# A helical minibinder for a HEPN AbiU2-like domain

A long, mostly helical surface that mixes hydrocarbon with hydroxyl and charged groups poses a double problem: a binder must cover the nonpolar side chains while giving the polar ones a partner or access to water. The HEPN AbiU2-like domain-containing protein of Xanthomarina spongicola presented such a site to a 66-residue minibinder. All structures and outcomes described here came from prediction, and none was measured.

Target sequence, possibly one domain of the protein: MIEYLNSYDKLIESTRSLIQTFKAFPKIFKEEKHHKFHKFFDKALYNILHSLDLVIGMKYLDMSKSINNQVETNYFARVLVITCHEILNDMNKMVGKDLREELVSKIGLKEVEKLDNATKEMNSLRKKHLKKLKDLRNNVIAHKLDNGIVQADIINEIDPKDIYIISNEIWKTQSKFISIYTDLIQKI

Starting binder: TLRELERRIKRIKRRLEETDDDDEKLYLKLMLAFVLAEYNYVKAKREMRKSRRRWGVDDDDDDDDD

Structure prediction before any mutation:
């Protein structure tokens, strides 16, 4: 039990460290040979910022579930509804046609196909879940009231298991993007 | 695999020790941060299977980061 919490903490710290290191991104890509990848890595940083929020939310949802704390489980499920909605709503095609051809030239078709497949997977998750998440998010925000008792009743409308499933699917897809970014940065 | 990622981490750390170029150091630190994030993701993935079972979610056949 504590070991998986340590794994979450290491992943969170690694992701935060990546964000800090990636903030030097403009300096690395000022060189002419890297200019075409600017947009790709800017989008990558954006997705990594969302991945951090997702992992933190999943950590606390898991913690709350493991100790049978239903109140906290419901709370973190609500937080994750917002996070998952933001991820799926803001996800766009990572690579345009022109950049894709340049990537194929630099790193080979096999690696670019991994990126294509991860993108297809995320688009499928968006199609499958975005409407439900949007409706749930609107209920959480639109029914924000003056007292906690009414807020607690609204919180119970969200099924934590459903949100965990969606969060886990998104997390698995984001992790594929991280693996792809790692391969790409090593080859360009 | 975890073992391949460990080798990549060691290689990048060795390159960081060998270089005096500030721009190359920054690039190598970025590479290292990405590989460490992937390494920790792969280590955490096993624990996530246990989490999925705790939630009553079906087995995940997407276990290809070994």
């Amino acid at each position: 039990m504590i070991e998986y919490l340590n794994s979450y903490d290491k992943l969170i710290e690694s992701t935060r460290s990546l964000i800090q290191t990636f903030k030097a991104f403009p300096k690395i890509f000022k060189e002419e040979k890297h200019h075409k990848f600017h947009k790709f890595f800017d989008k990558a940083l954006y997705n990594i910022l969302h991945s951090l929020d997702l992992v933190i939310g999943m950590k606390y949802l898991d913690m709350s579930k493991s100790i049978n704390n239903q109140v906290e489980t419901n709370y973190f499920a609500r937080v994750l509804v917002i996070t998952c909605h933001e991820i799926l709503n803001d996800m766009n095609k990572m690579v345009g046609k022109d950049l894709r051809e340049e990537l194929v030239s630099k790193i080979g078709l096999k690696e670019v196909e991994k990126l294509d497949n991860a993108t297809k997977e995320m688009n499928s998750l968006r199609k499958k879940h975005l409407k439900k998440l949007k409706d749930l998010r609107n209920n959480v925000i639109a029914h924000k009231l003056d007292n906690g008792i009414v807020q607690a009743d609204i919180i119970n409308e969200i099924d934590p298991k459903d949100i965990y499933i969606i969060s886990n699917e998104i997390w698995k897809t984001q992790s594929k993007f991280i693996s792809i970014y790692t391969d790409l940065i090593q080859k360009i | 695999t975890l073992r391949e990622l460990e080798r990549r981490i060691k290689r990048i750390k060795r390159r960081l020790e060998e270089t005096d170029d500030d721009d190359e150091k920054l690039y190598l630190k970025l590479m290292l941060a990405f590989v460490l994030a992937e390494y920790n993701y792969v280590k955490a993935k096993r624990e996530m299977r246990k989490s999925r079972r705790r939630w009553g979610v079906d087995d995940d056949d997407d276990d290809d980061d070994d």

The binder's second helix supplied most of the starting interface. Its L30 and F34 lay against a nonpolar region that included target F22 and I185, its Y41 and M48 met target W171, and its W55 sat among target L61, P160 and Y164. In each round, a script made one mutation in the incumbent, the best design so far.

Round 1. A33L, in the binder's second helix, was predicted to be deleterious. The alanine had rested against target L18 and T21, whereas the leucine only grazed T21. Some contacts formed elsewhere, but binder Y27 lost its hold on target I185, and binder L30 left target F22. The branched side chain was probably too bulky for this close approach and disturbed the seating of its neighbours. The starting design remained the incumbent.

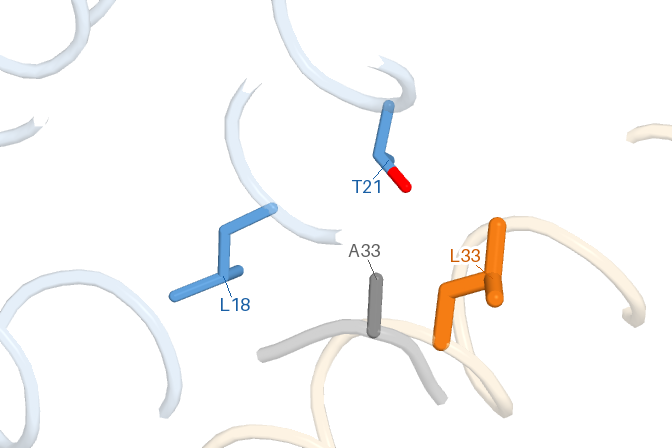
A33L beside target L18 and T21, with the old side chain in gray, the new one in orange and target residues in blue. Here and below, any dashes link polar atoms that lie close in one sampled model; the text follows the consensus of the predictions, so the two can differ.

Round 2. R52Y, farther along the same helix, was predicted to be neutral. The arginine had lain against target Y164 and N168, with a backbone hydrogen bond to Y164. Tyrosine kept the packing and exchanged that bond for hydrogen bonds to target N168 and K172. Both side chains combine a flat surface with a polar end, which may explain the even trade. The incumbent kept its arginine.

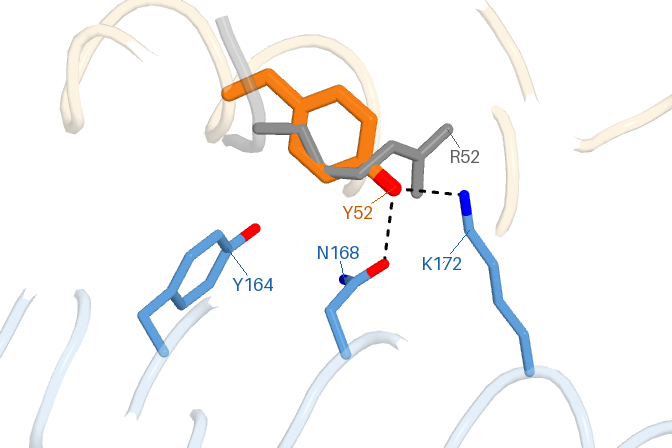
R52Y with target Y164, N168 and K172.

Round 3. For A44L, the prediction was strongly beneficial. This alanine of the second helix had made no persistent contact with the target, but leucine reached target S7, Y8, L11 and W171. It apparently filled a largely hydrophobic hollow that a methyl group had left vacant, covering aliphatic and aromatic surface together. Binder M48 shifted from target Y8 to Y164, and the few other contacts lost did not offset the gain. The L44 design became the incumbent.

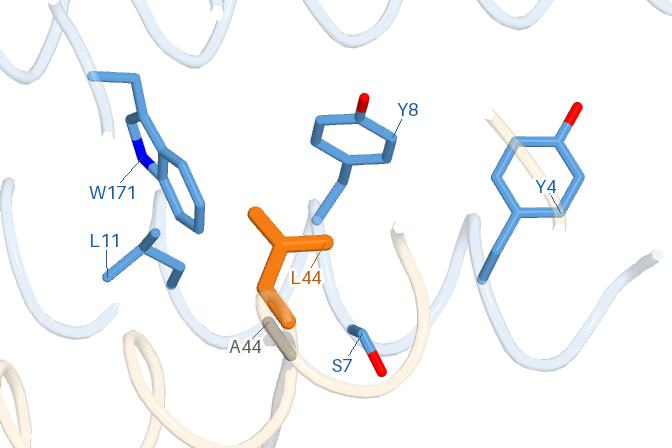
A44L among target Y4, S7, Y8, L11 and W171.

Round 4. Y27F, which removed a hydroxyl early in the second helix, was predicted to be neutral. The tyrosine had hydrogen-bonded to the backbone of target I185, and phenylalanine instead leaned against that residue, while binder L26 lost touch with target I28. Nonpolar contact seemed an adequate substitute for the bond, but the mutation was not retained.

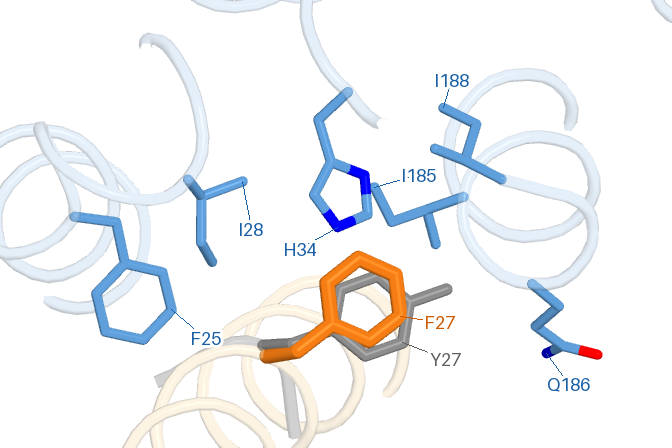
Y27F with target F25, I28, H34, I185, Q186 and I188.

Round 5. The same exchange in the middle of the helix, Y41F, also drew a neutral prediction. Both rings lay against target L11, W171, S175 and I178. The ring therefore appeared to do the work in this mostly nonpolar setting, with little help from the hydroxyl. The incumbent was unchanged.

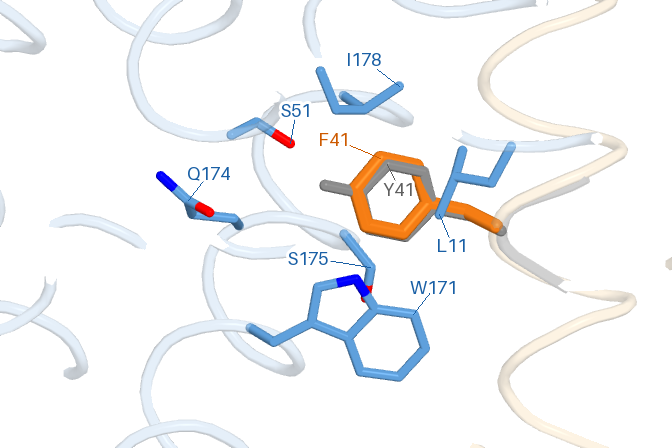
Y41F with target L11, S51, W171, Q174, S175 and I178.

Round 6. E38R reversed a charge on the second helix and was predicted to be neutral. Glutamate had hydrogen-bonded to target S179; arginine still touched that serine but traded the bond for a salt bridge to target D183. Other hydrogen bonds formed, while binder F34 lost its backbone bond to target T182, and binder Y41 and K45 lost contact with target I178 and W171, respectively. Gains and losses may have cancelled, and E38 stayed.

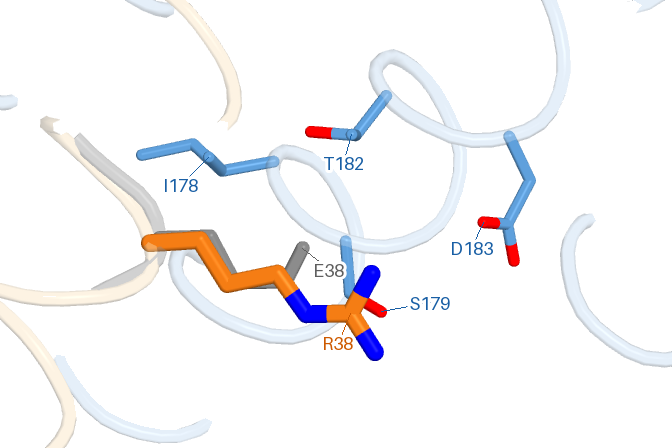
E38R with target I178, S179, T182 and D183.

Round 7. M48L was likewise predicted to be neutral. Methionine, one helical turn beyond binder L44, had touched target Y164 and W171, whereas leucine touched Y8 and W171. Either hydrophobic side chain could evidently cover the tryptophan along with a neighbouring tyrosine. The incumbent kept methionine.

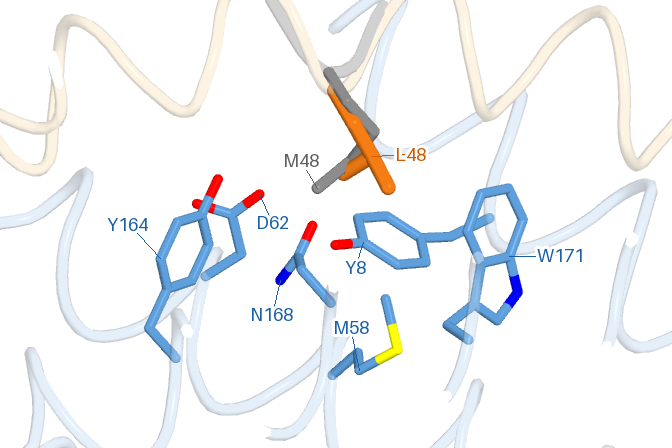
M48L with target Y8, M58, D62, Y164, N168 and W171.

Round 8. In the binder's first helix, K10R was predicted to be neutral. Neither the lysine nor the arginine made lasting contact with the target. Exchanging one positive group for another away from the interface offered little to recognition, and the mutation was set aside.

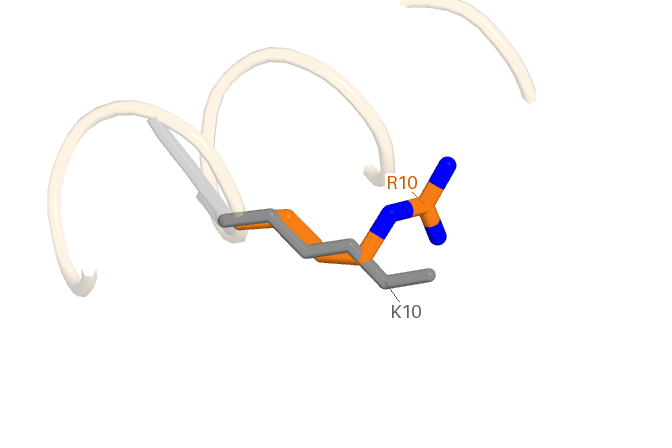
K10R, with no target residue near enough to be drawn.

Round 9. The prediction for E38S was neutral. Glutamate's contact and hydrogen bond with target S179 gave way to a hydrogen bond from the serine to target T182. Acidic, basic and small uncharged residues had now fared alike at this position, suggesting that this polar stretch of the target accepted several kinds of partner. E38 again remained.

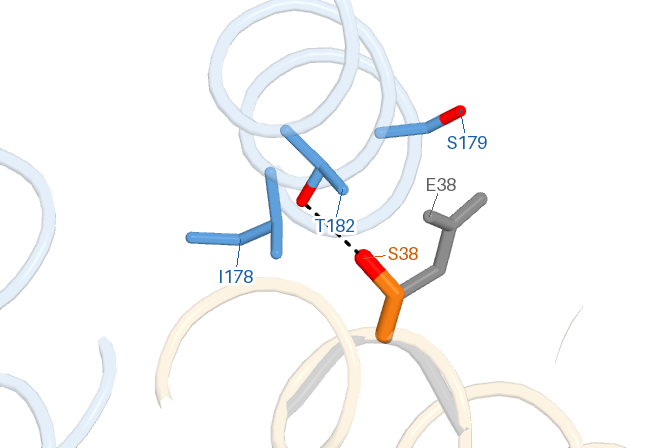
E38S with target I178, S179 and T182.

Round 10. L26F, near the start of the second helix, was predicted to be neutral. Leucine had touched target I28, and the larger ring settled against target A24 instead. One modest nonpolar contact replaced another, apparently without filling additional useful space, so the incumbent stood.

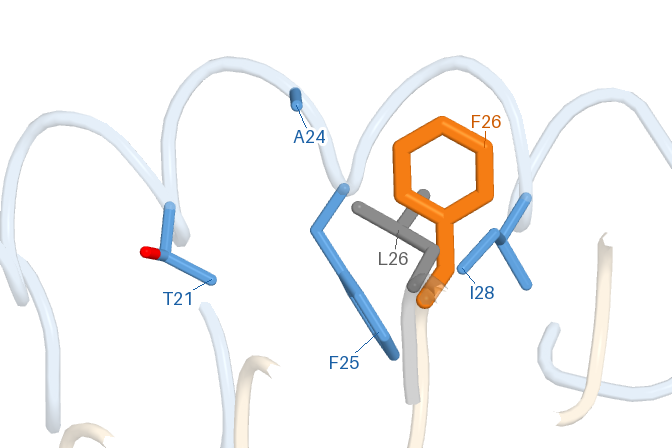
L26F with target T21, A24, F25 and I28.

Round 11. D63S removed a charge from the binder's acidic third helix, with an effect predicted to be neutral. Neither residue engaged the target consistently, and no contacts changed elsewhere. This charge seemed to play little part at the interface, and the mutation was not carried forward.

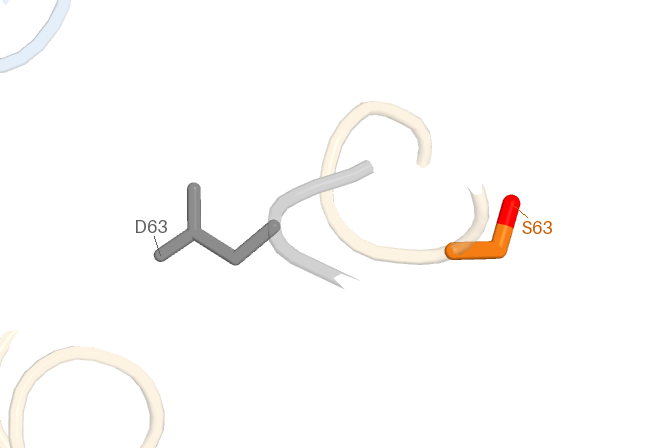
D63S, with the old binder superimposed on the new pose and no target residue near enough to be drawn.

Round 12. T1R, at the binder's amino terminus, was predicted to be beneficial. Threonine had had no regular partner on the target, but the long arginine formed a hydrogen bond to target S179 and a salt bridge to target D183. Binder F34 also gained contact with target F41, although binder L26 left target I28. Arginine at position 38 had reached the same aspartate without benefit; the likely difference was that R1 added polar bonds from an idle position while leaving binder E38 in place. This design, carrying R1 and L44, became the incumbent.

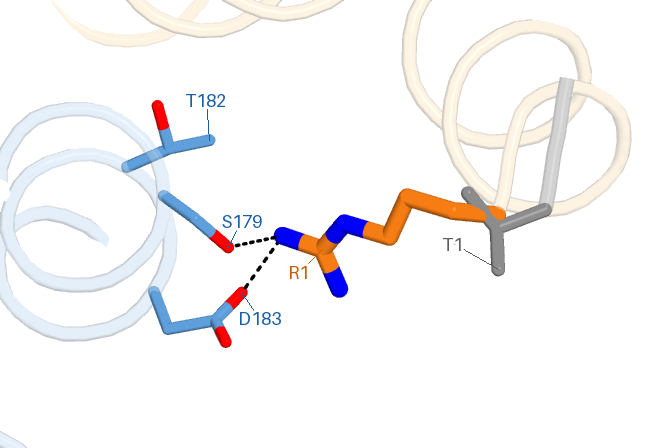
T1R with target S179, T182 and D183.

Round 13. N40D, in the second helix, was predicted to be neutral. Like asparagine, aspartate lay against target K10 and L11 and hydrogen-bonded to target S14. It lost the bond to the K10 backbone, consistent with a carboxylate lacking the amide's donor group, and formed no salt bridge with that lysine. The loss appeared tolerable, but the incumbent kept N40.

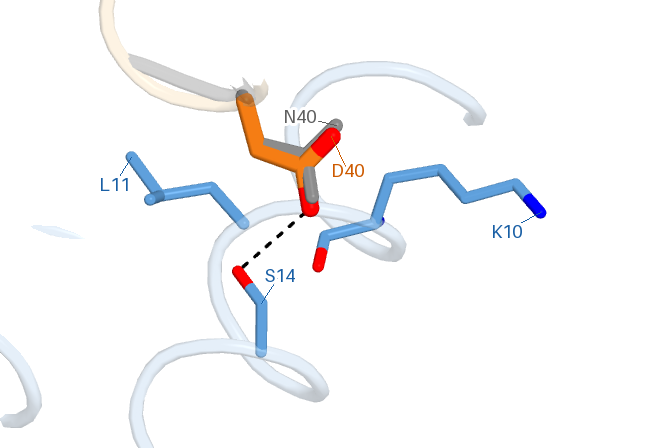
N40D with target K10, L11 and S14.

Round 14. A neutral outcome was predicted for A33S. Alanine had touched target L18 and T21; serine preserved the L18 contact and offered a hydrogen bond to T21. Set beside the leucine of round 1, this suggested that small size mattered more here than polarity. The added bond brought no net gain, and alanine stayed.

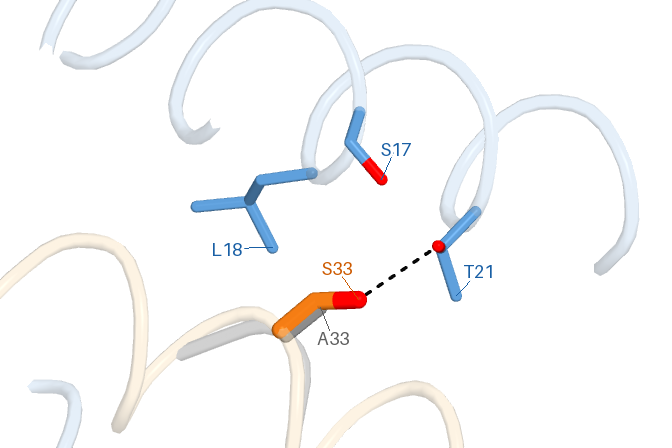
A33S with target S17, L18 and T21.

Round 15. R54L, near the end of the second helix, was predicted to be neutral. Arginine had touched target Y4 and S66 and formed a salt bridge with target D62. Leucine gave up the bridge and lay against target K65 and S66, while binder K50 and S51 took up contact with Y4. These contacts may have compensated, or the ion pair may have been worth little in competition with water. The incumbent was retained.

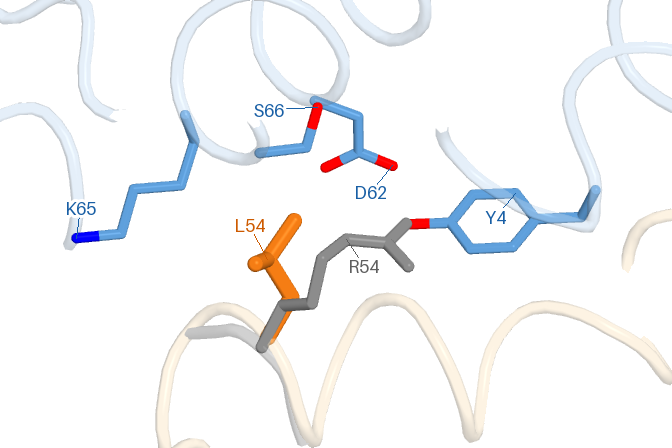
R54L with target Y4, D62, K65 and S66.

The best design overall was the incumbent from round 12, which combined A44L and T1R. It was predicted to be a large improvement on the start, and its interface was modelled with confidence.

Final binder: RLRELERRIKRIKRRLEETDDDDEKLYLKLMLAFVLAEYNYVKLKREMRKSRRRWGVDDDDDDDDD

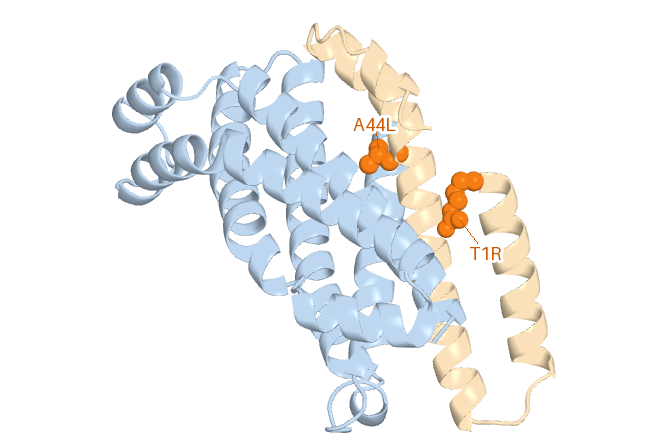
The whole final complex, with the target in pale blue, the binder in pale orange and the side chains changed by T1R and A44L as orange spheres.

For this target, the predictions favored a long helix with a well-fitted hydrophobic face. Above all, they favored leucine over alanine at binder position 44, against target Y8, L11 and W171, flanked by an aromatic ring at 41 and methionine or leucine at 48. Binder L30 and F34 covered the region around target L18, F22 and I185, and binder W55 covered that around target L61, P160 and Y164, although these positions were never varied.

Among polar groups, the predictions favored arginine at binder position 1, reaching target S179 and D183. Binder positions 26, 27, 38, 40, 52 and 54 tolerated the replacements tried, so exchanging one contact for another offered little, as did the mutations away from the interface. The feature to avoid was bulk at binder position 33, where the close approach to target L18 and T21 favored a residue as small as alanine or serine.